# Reading a Helix-and-Strand Site: Worked Problems in Binder Design

The target is an Asp23/Gls24 family envelope stress response protein from [Eubacterium] infirmum, possibly only one domain of it. Its binder is a 65-residue miniprotein.

Target sequence: MSNESKHGDVHLSNDFIAICIASCVRTIEGVVDFDDSLPQNLSINMLRREAKASRGVKLYRKNDCLGIDLYIIVSYGVQIPQLAWHIQRTVKTYVKEIIGINTEEINVHVQGVRILGENL

Starting binder: ENYLRFERFLFPVEEEDGRFIVYIQEVYRQSNGLPTYRLTNNKRIFPTEAEAEAWIRAREEAQRQ

Predicted complex (target, then binder):
């Protein structure tokens, strides 16, 4: 059953919401990318490129609200607890203000740490 | 997950109406040794930053034991 927007006339699917959240998180400084070793999010209505675009984002329902699991790779040297909180705050605000849905849980799973020093 | 101890991490957030909300961030160790951070709607509300910060300090002090 799709989540329903609380604010507007737009009804958004969980697949679309996952893609939007993934795009939002990828813009956050310190996030290298989502964990690419995980299975893609496959659903009966999801195109292959959409499944790839939302990889590492898992959505579930809890108490009439949205639950979110994020599986990320972070940059070496970031303050991981502070980055995780920044991600959680940003996603919570984004989902509420742009999508119109209240979040119940936002879980950030750090799956790896990567060094990005290619350009000296 | 099933094999991990956990820690809690607390942050003050100022709202537009002047209230200060402290969200509680729970910290877990995954089986691979890397952390998971859980945020829920379990929060505390304070009328001033000083009260929120004092509450956080008391909670952090209790956790060091």
């Amino acid at each position: 059953m799709s989540n329903e927007s609380k604010h507007g006339d737009v009804h958004l699917s969980n697949d679309f919401i996952a893609i939007c959240i993934a795009s939002c998180v990828r813009t956050i400084e310190g996030v290298v990318d989502f964990d690419d070793s995980l299975p893609q999010n496959l659903s009966i209505n999801m195109l292959r490129r959409e499944a790839k675009a939302s990889r590492g984002v898992k959505l579930y329902r809890k108490n009439d609200c949205l639950g979110i699991d994020l599986y990320i790779i972070v940059s070496y040297g970031v303050q991981i607890p502070q980055l995780a909180w920044h991600i959680q705050r940003t996603v919570k605000t984004y989902v509420k203000e742009i999508i119109g849905i209240n979040t119940e849980e936002i879980n950030v799973h750090v799956q790896g740490v990567r060094i990005l020093g290619e350009n000296l | 997950e099933n094999y991990l101890r956990f820690e809690r991490f607390l942050f003050p957030v100022e709202e537009e109406d002047g209230r200060f909300i402290v969200y509680i961030q729970e910290v877990y160790r995954q089986s691979n040794g890397l952390p998971t951070y859980r945020l829920t709607n379990n929060k505390r509300i304070f009328p001033t930053e000083a009260e929120a910060e004092a509450w956080i300090r008391a909670r952090e002090e209790a956790q060091r034991q």

The site poses a mixed chemical problem. On the target's helices, I80, P81, A84 and W85 offer nonpolar surface, while Q88, R89 and K92 beside them are polar or charged. Next to the helices runs a target strand, E105 to V113, whose backbone can hydrogen-bond with a partner. A binder must therefore satisfy grease, charge and backbone at once. In the starting design, binder residues 34 to 41 lie along that strand, and Y23 and Q25 face the helix.

Nothing here was measured in a laboratory: structures and binding outcomes alike are computed predictions. Each round is compared with the baseline, the best design so far.

## 1. L34->M

The binder's L34 packs against the target's V110 and Q111. Does the swap L34->M reduce the binder's affinity for the target?

Prediction: No, affinity seems steady, and the baseline is kept. M34 still packs on V110 and now reaches G112 instead of Q111. Methionine is also nonpolar and similar in size, which probably explains the tie.

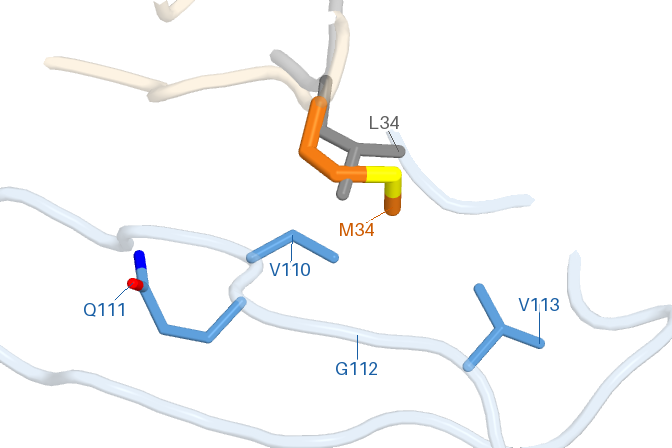
Close-up of L34->M with target residues V110, Q111, G112 and V113; the old side chain is gray, the new one orange and the target's residues blue. The close-ups each come from a single predicted structure, whose polar contacts are dashed; the discussion ignores those that don't recur across predictions.

## 2. Y37->F and R38->Y

Y37 packs on I80, P81, A84 and V110, and its backbone hydrogen-bonds to Q88 and V108. R38 forms a salt bridge with E105 and packs on N107, though it sits near the like-charged K62. If both swaps were made, would the binder lose grip on the target?

Prediction: Yes, its grip would loosen, so the baseline stays. F37 keeps all of Y37's contacts. Y38 hydrogen-bonds to E105 and packs on E105 and N107, but an uncharged tyrosine cannot form the salt bridge, a likely cost. The pair alone cannot settle the blame.

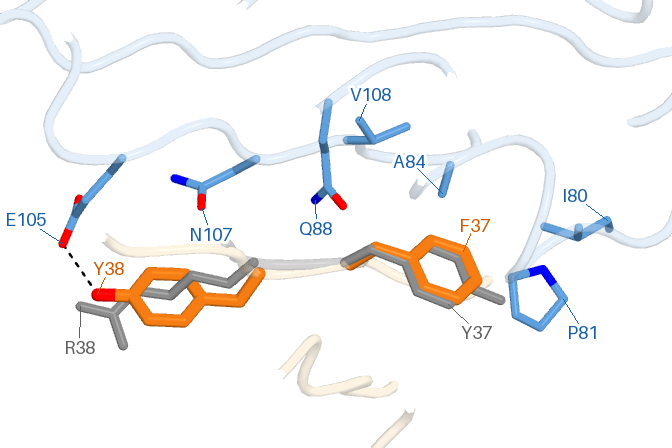
Close-up of Y37->F and R38->Y with target residues I80, P81, A84, Q88, E105, N107 and V108.

## 3. Q25->L and L34->W

Q25 hydrogen-bonds to Q88 on the target's helix, and L34 packs on V110 and Q111. Can you tell me whether the variant with both swaps is better, worse or the same as the baseline for binding?

Prediction: Worse, and the baseline is unchanged. L25 packs on P81 and W85, and W34 spreads over V110, Q111, G112 and V113. Yet L39 loses W85, and N41 loses its hydrogen bonds to K92 and the backbone of T103. The new bulk may disturb its neighbors, but which swap does so is unresolved.

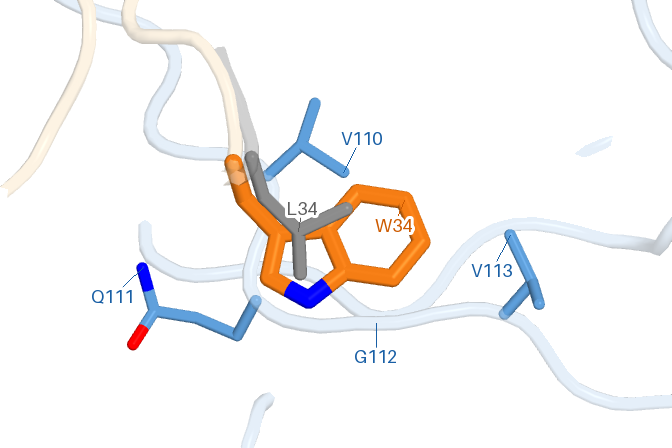
Close-up of L34->W with target residues V110, Q111, G112 and V113.

## 4. L34->V

L34 again, still packed on V110 and Q111, this time changed alone. Is L34->V a gain-of-affinity substitution?

Prediction: No, it reduces affinity, and the baseline holds. V34 touches H109 and Q111 but no longer V110, and Q30 loses its hydrogen bond to V110's backbone. Q25 gains one to the backbone of P81, evidently not enough to compensate. Valine's shorter side chain probably covers too little here.

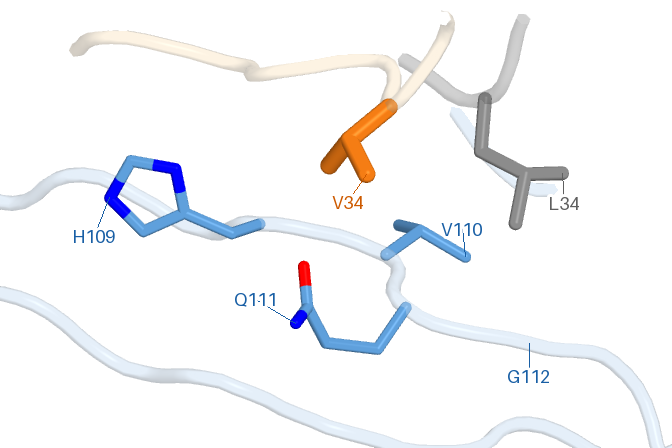
Close-up of L34->V with target residues H109, V110, Q111 and G112.

## 5. Y37->F

Y37 packs on I80, P81, A84 and V110, with backbone hydrogen bonds to Q88 and V108. True or false: the Y37->F variant would outperform the baseline in binding the target.

Prediction: False, the two would tie, and the baseline remains. F37 reproduces every contact. The lost hydroxyl had no hydrogen bond to the target, so its absence likely matters little. This also makes R38->Y the probable source of the loss in round 2.

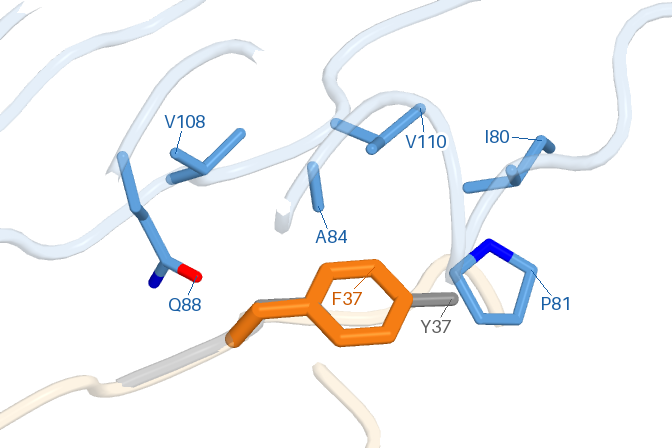
Close-up of Y37->F with target residues I80, P81, A84, Q88, V108 and V110.

## 6. T36->S and Y37->K

T36 hydrogen-bonds to H109 and packs against it. Y37 has the nonpolar and backbone contacts described in round 5. Is the variant with both swaps predicted to be the better binder here?

Prediction: No, it is predicted to be far worse, and the baseline stands. The model settles on no reliable placement for this variant, so there are no new contacts to read. A plausible reason is lysine's positive charge, a poor match for the nonpolar patch around I80, P81 and A84, but T36->S came along and may share the blame.

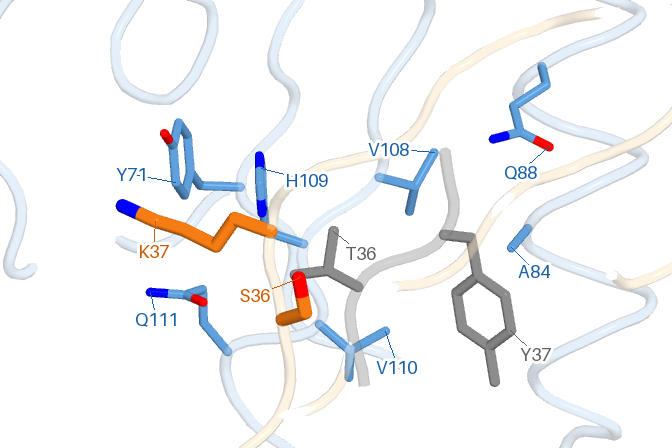
Close-up of T36->S and Y37->K, the variant laid onto the earlier design's pose, with target residues Y71, A84, Q88, V108, H109, V110 and Q111.

## 7. V13->T

V13, on the binder's first strand, makes only a glancing contact with R89. Does V13->T reduce the binder's affinity for the target?

Prediction: No, affinity seems about steady, and the baseline does not change. T13 has no lasting contact with the target. With so little to lose, a swap between side chains of similar size probably has little effect.

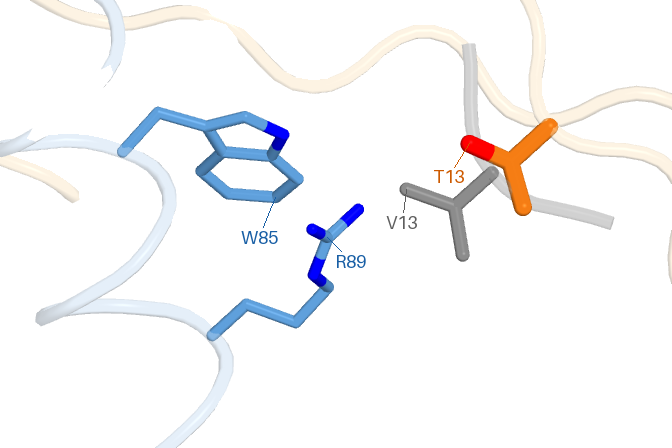
Close-up of V13->T with target residues W85 and R89.

## 8. L39->N

L39 packs on W85 and Q88, while its backbone pairs with that of I106. If the L39->N variant were made, would it lose grip on the target?

Prediction: Yes, its grip would loosen greatly, and the baseline is retained. N39 still packs on Q88 but loses both W85 and the backbone pairing with I106. Nearby, R38 loses its salt bridge with E105, and N41 its side-chain hydrogen bond to E104. A polar asparagine is likely a poor replacement for leucine against W85's ring.

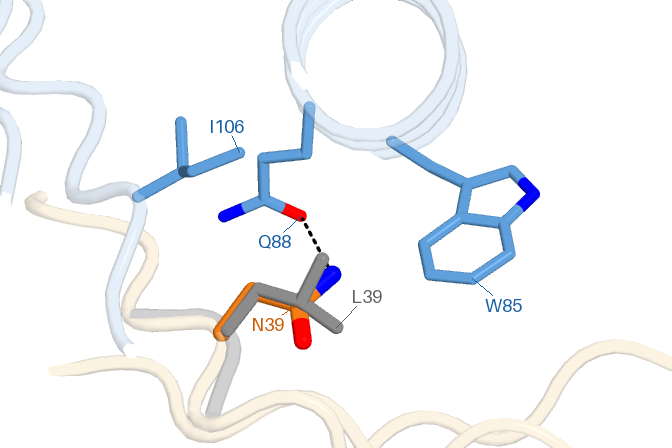
Close-up of L39->N with target residues W85, Q88 and I106.

## 9. Q25->M and T36->Q

Q25 hydrogen-bonds to Q88; T36 hydrogen-bonds to H109 and packs on it. Is the variant with both swaps better, worse or the same as the baseline for binding?

Prediction: Much worse, so the baseline carries on. M25 packs on W85 but cannot replace the hydrogen bond to Q88. Q36 only packs on H109, while Q30 picks up a hydrogen bond there. T40 loses E105, and N41 its backbone pairing with E104. Lost polar contacts fit the result, though the swaps cannot be separated.

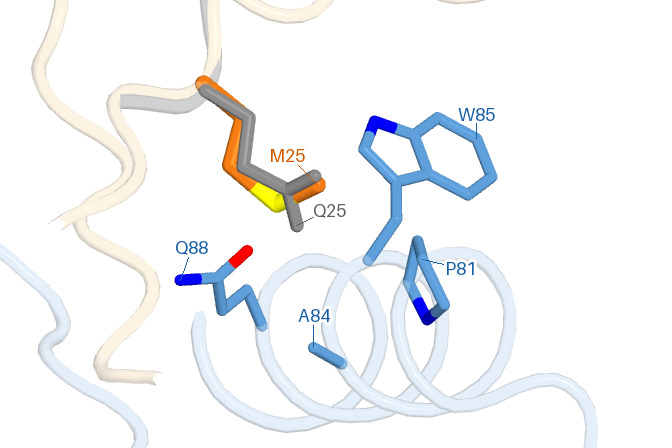
Close-up of Q25->M with target residues P81, A84, W85 and Q88.

## 10. L34->I and N41->F

L34 packs on V110 and Q111. N41 hydrogen-bonds through its side chain to K92, E104 and the backbone of T103, and its backbone pairs with E104. Is this pair a gain-of-affinity substitution?

Prediction: No, it reduces affinity severely, and the baseline survives. I34 keeps L34's contacts. F41 packs on K92 and I106 but loses all of N41's hydrogen bonds, which phenylalanine's nonpolar side chain cannot replace. That points toward N41->F, without proving it.

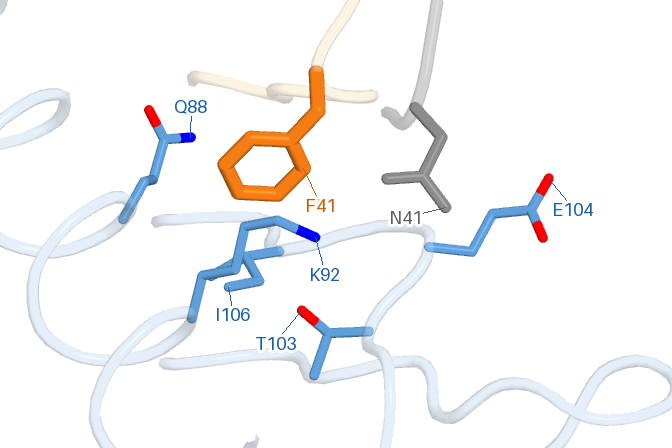
Close-up of N41->F with target residues Q88, K92, T103, E104 and I106.

## 11. Q25->M and Q30->R

Q25 hydrogen-bonds to Q88, and Q30 to the backbone of V110. True or false: the variant with both swaps would outperform the baseline in binding the target.

Prediction: False, it would underperform, and the baseline stays put. R30 keeps the bond to V110's backbone and adds one to Q111. M25 packs on P81 and W85 but gives up the bond to Q88, a possible cost. L34 also loses V110, and N41 its backbone pairing with E104.

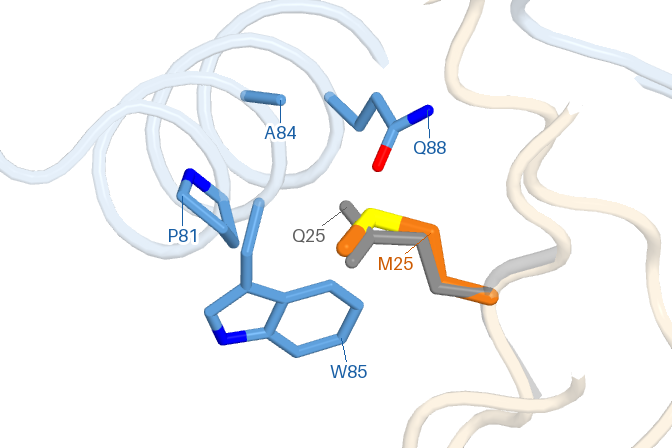
Close-up of Q25->M with target residues P81, A84, W85 and Q88.

## 12. Q30->R and Y37->L

Q30 hydrogen-bonds to V110's backbone. Y37 packs on I80, P81, A84 and V110, with backbone bonds to Q88 and V108. Is the variant with both swaps predicted to be the better binder here?

Prediction: Yes, predicted better, and it becomes the new baseline. R30 adds a hydrogen bond to Q111. L37 keeps the backbone bonds and the packing on I80, P81 and A84, trading V110 for V108. Q25 now also engages P81, and P35 reaches I80. Leucine suits a nonpolar patch, but the gain belongs to the pair.

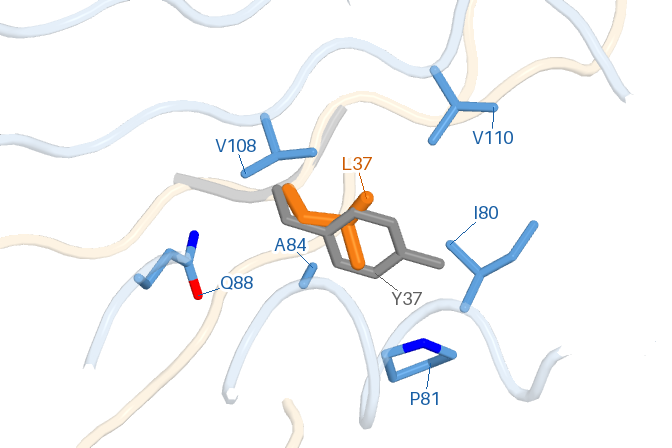
Close-up of Y37->L with target residues I80, P81, A84, Q88, V108 and V110.

## 13. Y23->V and Q25->R

Y23 packs on W85. In the new baseline, Q25 hydrogen-bonds to Q88 and to the backbone of P81, and packs on P81. Do these swaps together reduce the binder's affinity for the target?

Prediction: Yes, affinity seems to fall sharply, and the round 12 design remains the baseline. No trustworthy placement emerges, so contacts cannot explain the result. Losing tyrosine's aromatic ring beside W85 is one plausible cause, but Q25->R may matter as much.

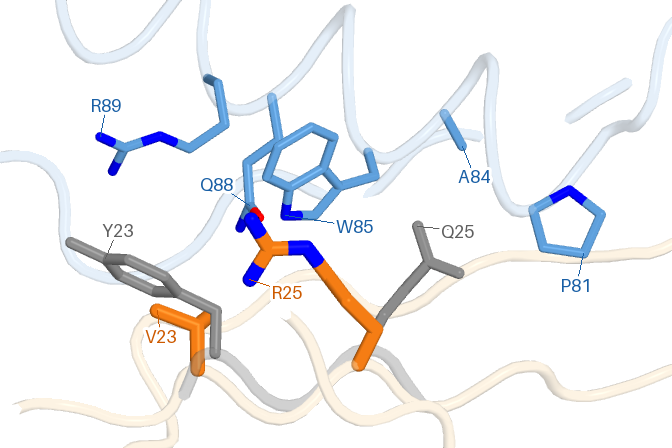
Close-up of Y23->V and Q25->R with target residues P81, A84, W85, Q88 and R89.

## 14. P12->F

P12, on the first strand, has no lasting contact with the target. If the P12->F variant were made, would it lose grip on the target?

Prediction: No, its grip would tighten, and this variant becomes the baseline. F12 packs on W85, L10 on P81, and E14 on W85 and R89, while F9, F11 and V13 lose their contacts with P81 and W85. A large aromatic side chain probably suits W85 well.

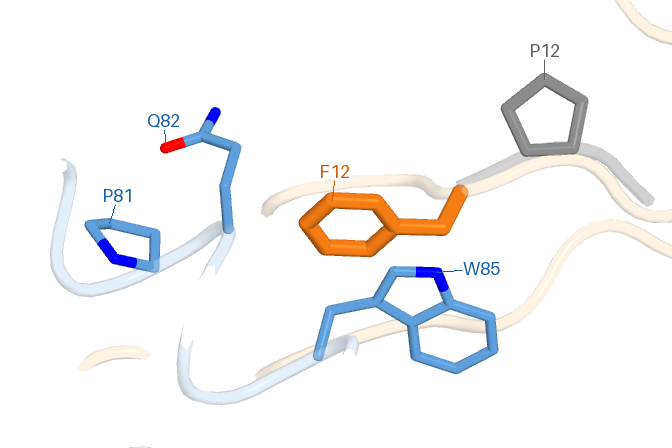
Close-up of P12->F with target residues P81, Q82 and W85.

## 15. R30->N

R30, carried forward from round 12, hydrogen-bonds to Q111 and the backbone of V110. Is the R30->N variant better, worse or the same as the baseline for binding?

Prediction: About the same, so the baseline keeps R30. N30 makes no lasting contact, and L34 loses V110. Asparagine is shorter, which may explain the missing bonds; the tie suggests that they add little to predicted affinity.

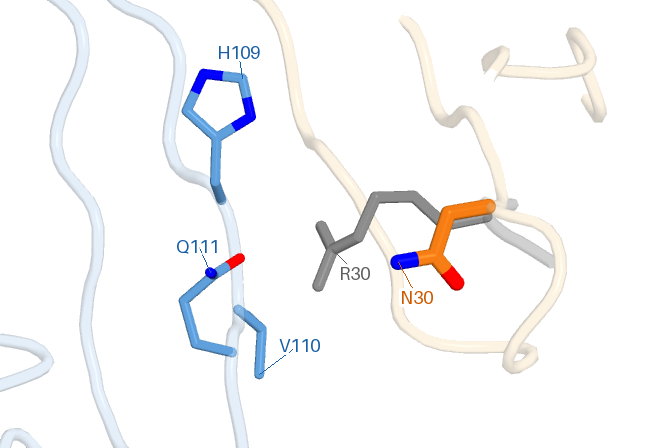
Close-up of R30->N with target residues H109, V110 and Q111.

## 16. L37->Y

L37 packs on P81 and A84, with backbone hydrogen bonds to Q88 and V108. Is L37->Y, which restores the starting residue, a gain-of-affinity substitution?

Prediction: No, affinity is essentially unchanged, and the baseline keeps L37. Y37 regains I80 and V110 and keeps the backbone bonds, but L34 loses V110 and P35 loses I80. Those exchanges may roughly cancel.

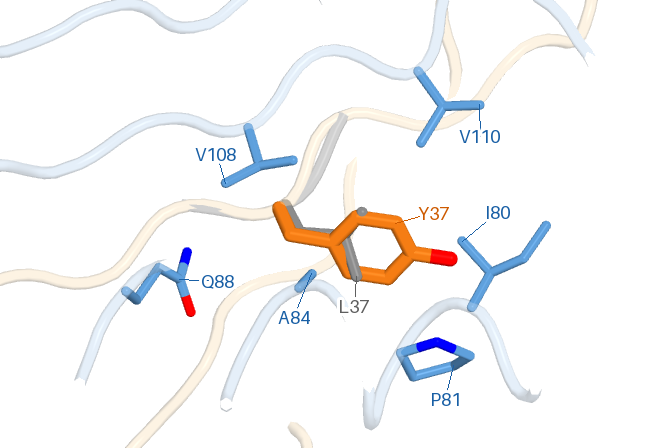
Close-up of L37->Y with target residues I80, P81, A84, Q88, V108 and V110.

## The final design

The best design overall is the round 14 variant, which carries Q30->R, Y37->L and P12->F. It is predicted to bind far better than the starting design.

Final binder: ENYLRFERFLFFVEEEDGRFIVYIQEVYRRSNGLPTLRLTNNKRIFPTEAEAEAWIRAREEAQRQ

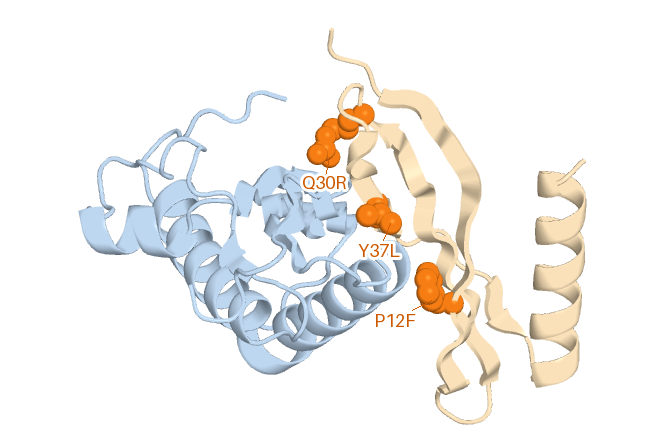
The whole final complex, with the target pale blue, the binder pale orange, and the side chains that differ from the start as orange spheres.

## What this target wants from a binder

The predictions favor nonpolar side chains against the helix. Position 12 gains from an aromatic phenylalanine near W85, the only improvement isolated to a single swap. Position 39 wants leucine; asparagine there is very costly. Position 37 accepts tyrosine, phenylalanine or leucine, while lysine appears only in a failed pair. Y23 also looks worth keeping beside W85, though it was tested only alongside Q25->R.

Along the target's strand, position 34 favors leucine or methionine. Valine falls short, and tryptophan and isoleucine appear only in losing pairs. R38 is best kept opposite E105, a lesson drawn from comparing rounds 2 and 5.

Polar positions deserve care. Q25, T36 and N41 hydrogen-bond to the target, and every variant that replaces one of them is predicted to do worse, but always with a second swap present. Keeping them is prudent rather than proven. Position 30 looks tolerant, since R30->N ties, and so does position 13 in the starting design. What to avoid, then, is polar or charged groups against the nonpolar helix patch, undersized side chains at 34, and trading established hydrogen bonds for grease.